Mutations in a minibinder against a NadM-family enzyme

A phenylalanine in a surface loop marks the site studied here on nicotinamide-nucleotide adenylyltransferase (NadM family) / ADP-ribose pyrophosphatase. The site consists mostly of loops, with small contributions from a strand and a helix.

Target sequence: MDYCYPYPHPAVTTDMVIFTIRDSQLSVLLIQRRDNPFKGLWALPGGFVHEDEDVDQCARRELEEETGLKDIYLEQLYTFGKPDRDPRERVISVAYFALLPSSPLKIRAASDASDVTWHEVSSIPALGFDHNTIIKIALERLIAKLDYSTIAFQLLPDLFTLTEVQKVYEIILGQDIDKRNFRKQILALDNVKKTKQQRREGAHRPAFLYTLKKRDTIEWTR

Starting minibinder, 64 residues: MSKQEKAILETYAKKYADALKEYKKNPTPETKLDALAYLIAMLNNFDDEEVREVTKMLLERLES

In silico complex, binder last:
């Protein structure tokens, strides 16, 4: 059924800040623009919301189309609705962020073309539209959620060491964390369980592998 | 402003200046839109004072 509109309607898009840990750095997935405006600049992956889908469905569809992966953590970030944010037409963006596990296979699947690449958060170039602001807000949200949630685990593969968990926190926060206190806090979480498997870390000392009892991010009250 | 943010703003300002030159040479709706896009990107990602400062520096360099 075609909709008839009694007055002008803005278009709606979803745009996604897709984070991963790559080469010990926090990175986001960007797509190089082929057309004006902003030809040759990078931009966030995203697309238009269709008439027959909810905004969350659009974000999930676009994320899966871009990464080729399912079951990736996805959270709505904010709505960007400045009238001139797209110089071509009136577009409202409902932005999301996603956390892609730091497995080499998943990282490779998400960036398999020269015009779709990972960029370190510390060296993000000038982007099209308002996308530099969107990334800034997404990073601030990610950092803030470390204080009251297990969201960082979404950047880890299914099996991980405590050292790997700590490194994810340190990368996101940009600072060192006390090992003893951090490990005590992580082991106190009900959702983290030790497995019988081990992995060698550096100096030939094996470390136990841990996993989450369930993949859901756990938040505690502020 | 961080070093990264300053580099981003300078990139937009350079792109704006180049696009504006192209618009003046070949005034079409498309070349106008391309120039406006970079100005709008600066205003949407940075505050007015930051944009004014970098734009002023670029105009001074173009006039030299």
């Amino acid at each position: 059924m075609d909709y008839c509109y009694p007055y002008p309607h803005p278009a709606v898009t979803t745009d996604m800040v897709i984070f991963t840990i790559r080469d010990s750095q926090l990175s986001v997935l960007l797509i190089q623009r082929r057309d004006n405006p902003f030809k040759g600049l990078w931009a966030l992956p995203g697309g238009f919301v269709h008439e027959d889908e909810d905004v969350d469905q659009c974000a999930r569809r676009e994320l899966e189309e871009e990464t080729g992966l399912k079951d990736i953590y996805l959270e709505q970030l904010y709505t960007f609705g400045k009238p001139d944010r797209d110089p071509r037409e009136r577009v409202i963006s409902v932005a999301y962020f996603a956390l892609l596990p730091s497995s080499p296979l998943k990282i490779r699947a998400a960036s398999d073309a020269s015009d779709v690449t990972w960029h370190e958060v510390s060296s993000i170039p000038a982007l099209g539209f308002d996308h530099n602001t969107i990334i800034k807000i997404a990073l601030e949200r990610l950092i803030a959620k470390l204080d009251y949630s297990t969201i960082a685990f979404q950047l880890l593969p299914d099996l991980f060491t405590l050292t790997e968990v700590q490194k994810v926190y340190e990368i996101i926060l940009g600072q060192d964390i006390d090992k003893r206190n951090f490990r005590k806090q992580i082991l106190a979480l009900d959702n983290v369980k030790k497995t019988k498997q081990q992995r060698r870390e550096g100096a030939h000392r094996p470390a136990f592998l841990y996993t989450l009892k369930k993949r859901d991010t756990i938040e505690w009250t502020r | 402003m961080s070093k990264q943010e300053k580099a981003i703003l300078e990139t937009y300002a350079k792109k704006y200046a180049d696009a504006l030159k192209e618009y003046k040479k070949n005034p079409t709706p498309e070349t106008k839109l391309d120039a406006l896009a970079y100005l709008i990107a600066m205003l949407n990602n940075f505050d007015d004072e930051e944009v004014r400062e970098v734009t002023k520096m670029l105009l001074e360099r173009l006039e030299s």

That phenylalanine, target F38, faces the binder's second helix, while the first helix runs along the target loop around A126. Every gain, loss or unchanged result below, like every structure, is estimated by computation and not measured. Each mutant is made from the best design so far and compared with it, and mutated positions always belong to the binder.

1. The mutation I to S at position 8 scores far below the starting design. In the first helix, isoleucine rests against target P125, A126 and N132, whereas serine reaches only A126. Lost nonpolar packing probably outweighs the extra contacts that binder Q4 makes.

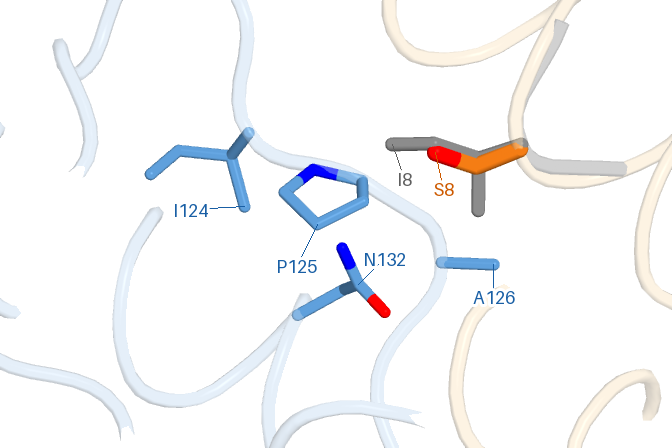
I to S at position 8 beside target P125, A126 and N132, with the old side chain gray, the new one orange and target residues blue. Dashes in these pictures mark polar contacts in a single prediction; the text goes by what most predictions agree on, which may be fewer bonds.

2. With Y to Q at position 12 and L to E at position 33, predicted affinity is far lower. The tyrosine lies against target A126 and L127 and hydrogen-bonds to N132 and the L127 backbone, while the leucine meets target P87 and R88. Both mutations remove hydrophobic surface, but the mutant cannot be placed reliably, and neither can be blamed alone.

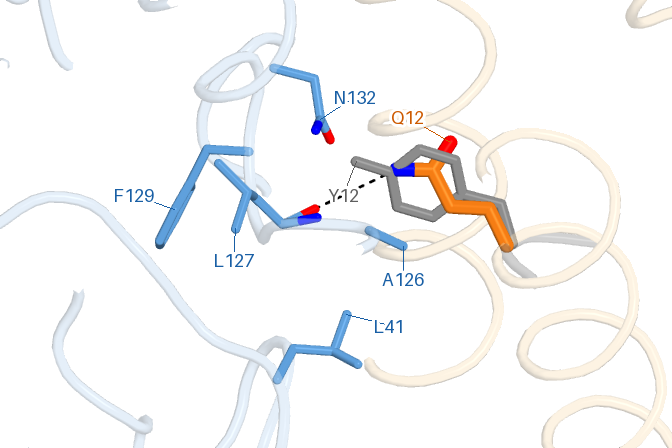
Y to Q at position 12, with target A126, L127 and N132.

3. Combining Y to W at position 12 with D to L at position 34 also scores far below the start. Tryptophan may crowd its site, and leucine cannot reproduce the aspartate's hydrogen bond to target N36. Without a dependable model of the complex, both explanations remain tentative.

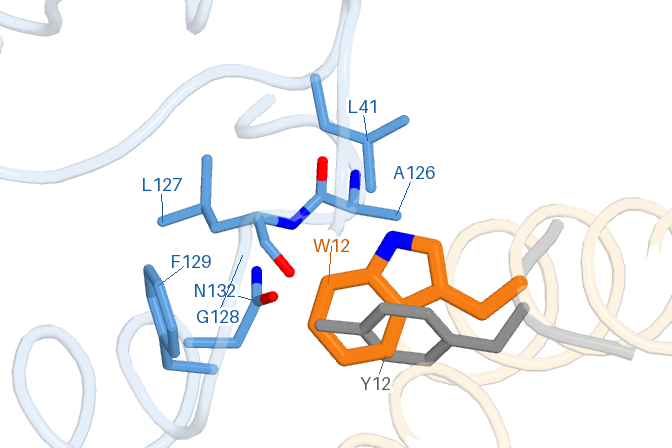
Y to W at position 12, overlaid on the earlier pose near target L41, L127 and N132.

4. E to D at position 5 and A to I at position 41 together give much lower predicted affinity. Aspartate keeps the salt bridge to target K136, and isoleucine reaches target F129 as well as F38. The contacts do not explain the loss, although crowding beside F38 is possible.

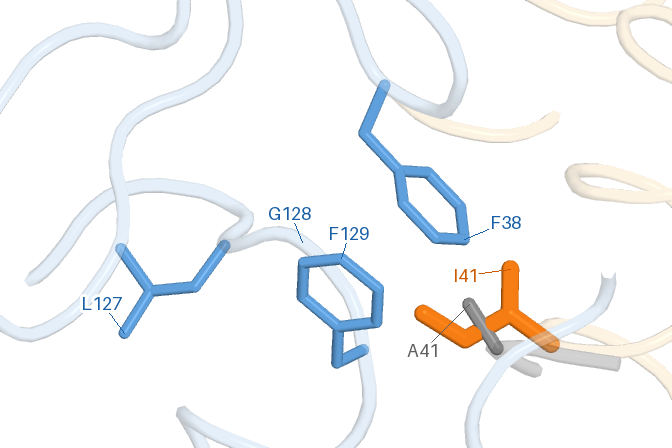
A to I at position 41, with target F38 and F129.

5. L to V at position 43 scores about level with the start and is not kept. Either side chain only grazes target K82, consistent with a peripheral position on the second helix.

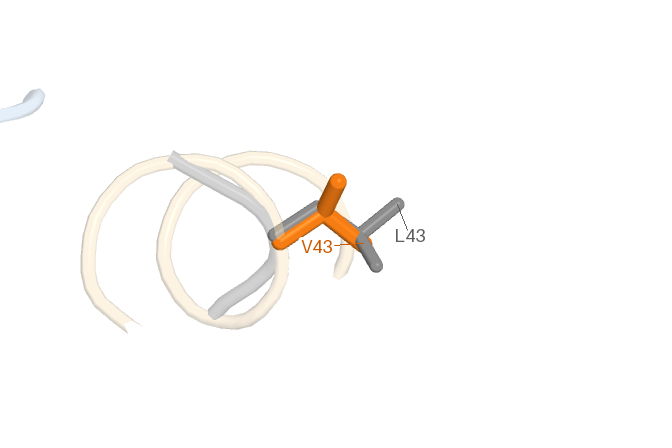
L to V at position 43, with no target residue near enough to draw.

6. Predicted affinity is far lower for N to E at position 44. Asparagine lightly brushes target K82, D84, R85 and T133. The mutant's placement is uncertain, but a negative charge near target D84 and D130 may be repelled.

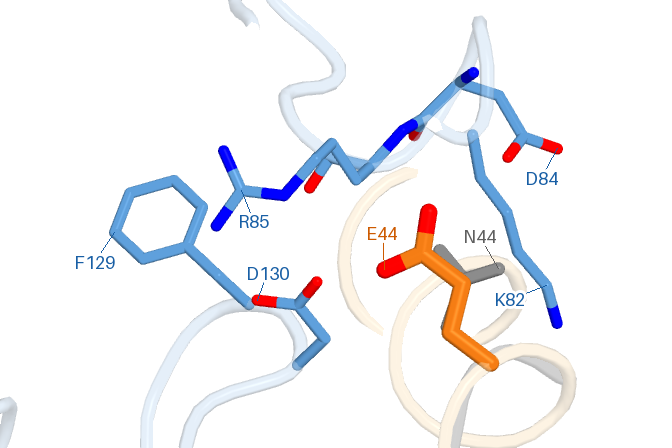
N to E at position 44, overlaid on the earlier pose near target D84, R85 and D130.

7. N to T at position 44 leaves predicted affinity essentially unchanged, so asparagine stays. Threonine skims the same target residues, plus F129 and D130. A small neutral side chain appears acceptable where the longer, charged glutamate is not.

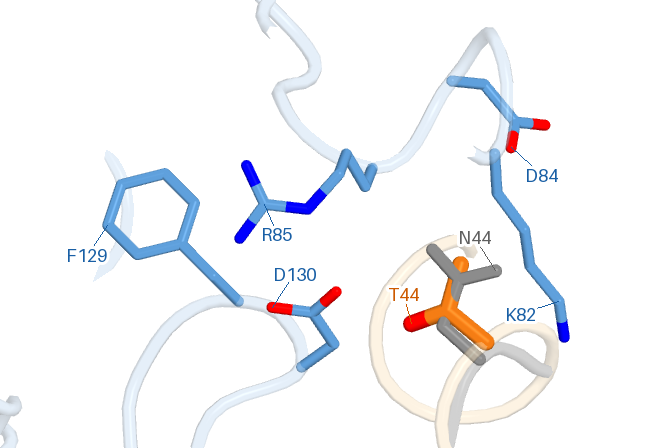
N to T at position 44, with target D84, F129 and D130.

8. The mutant with I to L at position 8 and A to I at position 37 scores far below the start. The original isoleucine fits against the target's A126 loop, and the alanine sits against target F38 and P87. Altered branching or added bulk could disrupt this fit, but no reliable binding arrangement emerges.

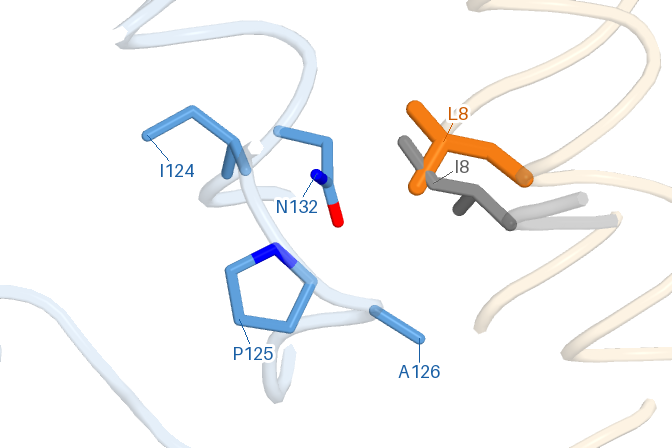
I to L at position 8, with target P125, A126 and N132.

9. Q to K at position 4 lowers predicted affinity. Lysine still touches target S122 but lacks the glutamine's hydrogen bonds to the backbone of target V121 and I124, a loss for which it apparently offers little in return.

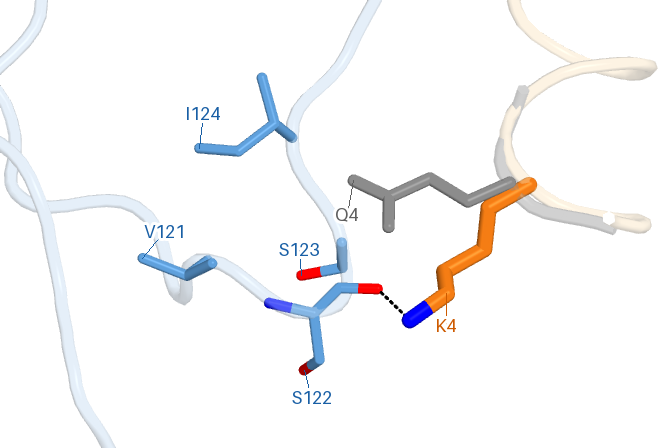
Q to K at position 4, with target V121, S122 and I124.

10. Q to L at position 4 with L to M at position 33 scores above the start, and both are carried forward. Leucine also gives up the backbone hydrogen bonds, so they are not indispensable, and settles against target S123. Flexible methionine retains target P87 and R88 and adds P37. Either new contact could account for the gain.

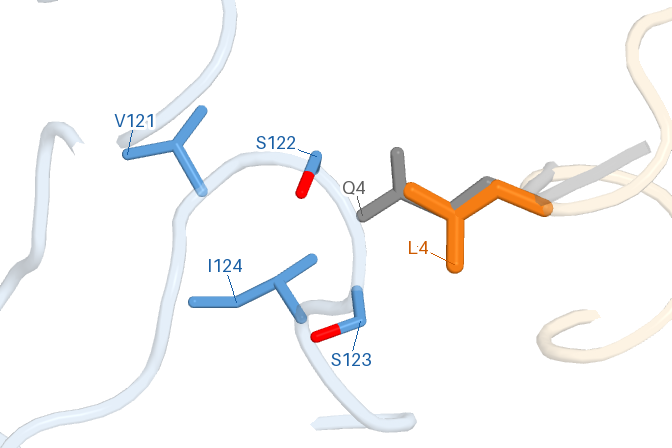
Q to L at position 4, with target S122, S123 and I124.

11. K to R at position 15 scores on a par with the best design so far and is not adopted. Arginine keeps the contact with target L41 and hydrogen-bonds to the backbone of target K39. Binder Y38 meanwhile loses its packing against L41, perhaps cancelling the benefit.

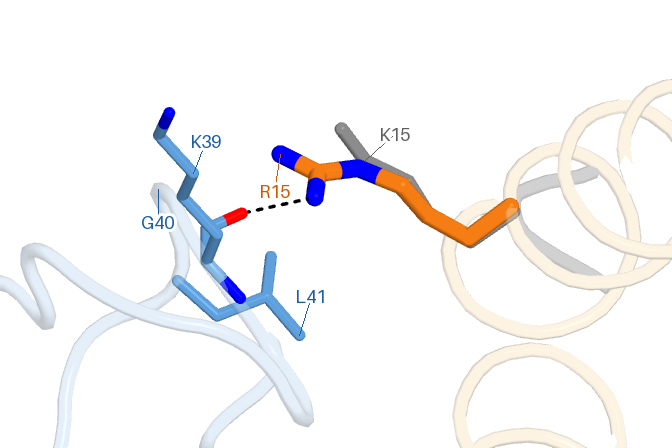
K to R at position 15, with target K39 and L41.

12. For Y to L at position 38, predicted affinity is lower. The tyrosine ring covers target F38 and L41, which leucine scarcely reaches, and binder M33 and D34 lose some packing too. This patch seems to favor a broad aromatic face.

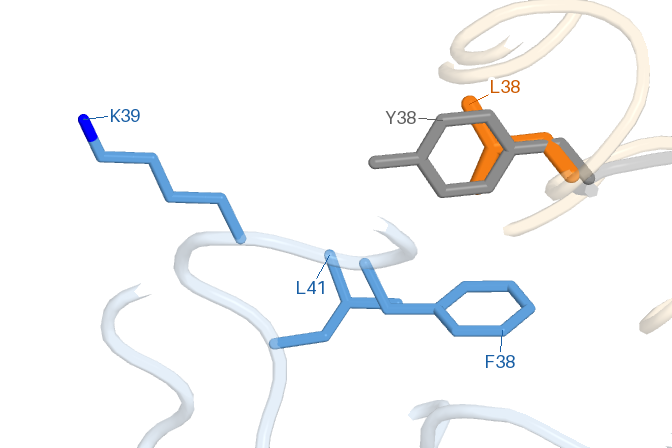
Y to L at binder position 38, with target F38 and L41.

13. I to L at position 40 gives higher predicted affinity and is retained. Leucine keeps the contact with target D84 and adds P87, while binder N44 gains a hydrogen bond to the D84 backbone. Isoleucine also reaches P87 in some earlier mutants without benefit, so the gain may reflect the wider fit along this loop.

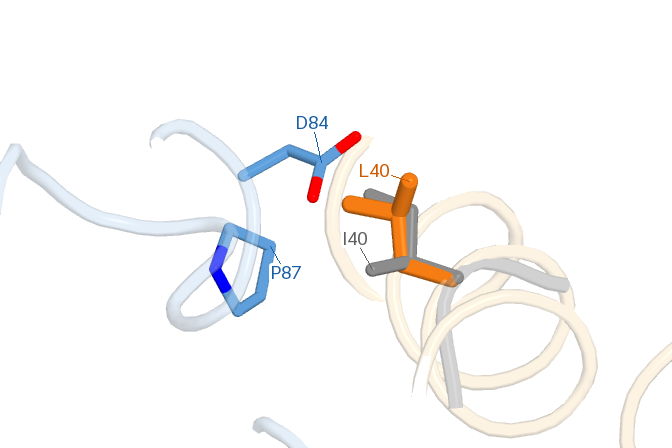
I to L at position 40, with target D84 and P87.

14. Y to F at position 12 with K to M at position 15 scores about the same as the best design so far, and neither is kept. Packing against target A126, L127 and L41 persists, but the tyrosine's hydrogen bonds disappear, as does binder D34's contact with target N36. Binder L36 replaces A37 against target P87. The ring may matter more than its hydroxyl, unless methionine masks a loss.

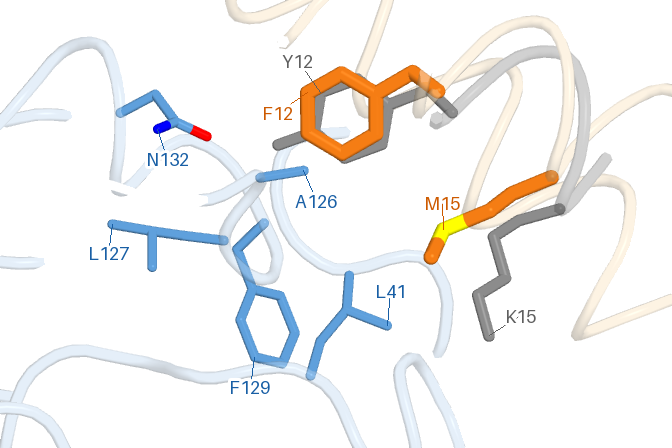
Y to F at position 12 and K to M at position 15, with target L41, A126 and L127.

15. K to R at position 15, now alongside binder L40, again makes little difference to predicted affinity, and lysine stays. The same exchange recurs: arginine bonds to the target K39 backbone while binder Y38 loses target L41.

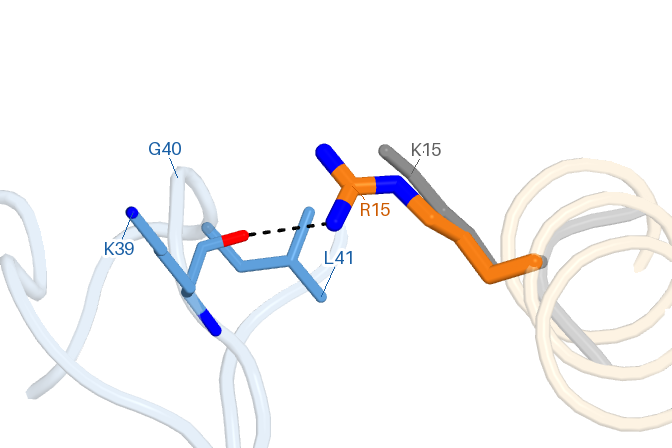
K to R at position 15, with target K39, G40 and L41.

16. D to E at position 34 scores roughly level and is set aside. The longer glutamate loses the hydrogen bond and packing with target N36 and only brushes that loop, suggesting that these contacts contribute little.

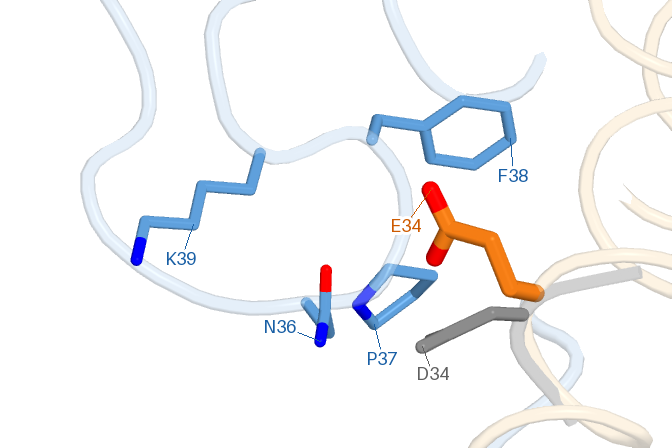
D to E at position 34, with target N36, P37, F38 and K39.

17. I to F at position 8 scores far below the best design so far. Phenylalanine adds target I124 and P125 to the existing A126 and N132 contacts, so lost packing is not the explanation. The ring may be too large for the helix to seat well.

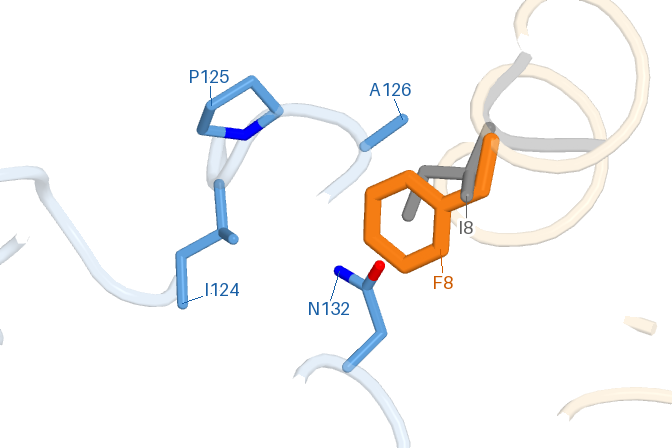
I to F at position 8, with target I124, P125, A126 and N132.

18. With E to A at position 60, predicted affinity is higher, and the mutation is kept. Neither residue, in the third helix, contacts the target consistently. Elsewhere, binder Y12 gains target L41, binder N44 meets target D130, and binder N45 hydrogen-bonds to the target N132 backbone. The effect is presumably indirect, and the contacts do not reveal its route.

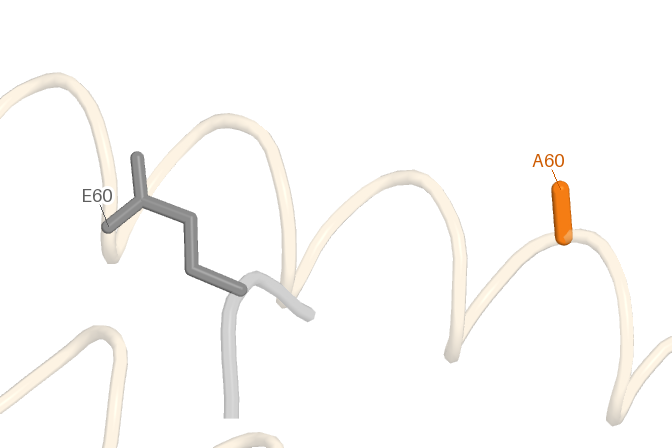
E to A at position 60, with the old binder overlaid on the new pose and no target residue near enough to draw.

The best design overall carries Q to L at position 4, L to M at position 33, I to L at position 40 and E to A at position 60. It scores far above the start, and its interface is predicted with confidence.

Final sequence: MSKLEKAILETYAKKYADALKEYKKNPTPETKMDALAYLLAMLNNFDDEEVREVTKMLLARLES

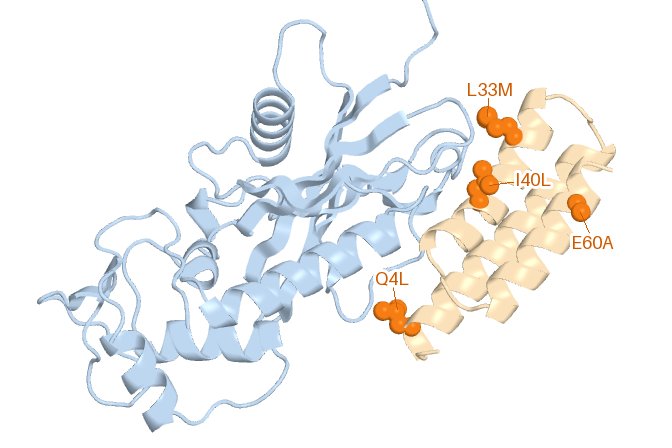
The final complex, with the target pale blue, the binder pale orange and side chains that differ from the start as orange spheres.

The predictions favor closely fitted nonpolar side chains on both contacting helices. The first helix does best with isoleucine at position 8 against target A126 and N132, and with a tyrosine-sized ring at position 12. On the second, tyrosine at position 38 and alanines at 37 and 41 surround target F38, and leucine at 40 meets target D84 and P87. Binder N45, never mutated, supplies hydrogen bonds to target F129, N132 and T133. Leucine at 4 and methionine at 33 are favored as a pair, as is alanine at 60 away from the interface, while positions 15, 34 and 43 tolerate conservative changes.

The predictions disfavor serine or phenylalanine at position 8, lysine at 4, leucine at 38 and glutamate at 44, where a small neutral polar residue fits. Larger side chains at 12, 37 and 41 also look risky, although that evidence comes only from double mutants.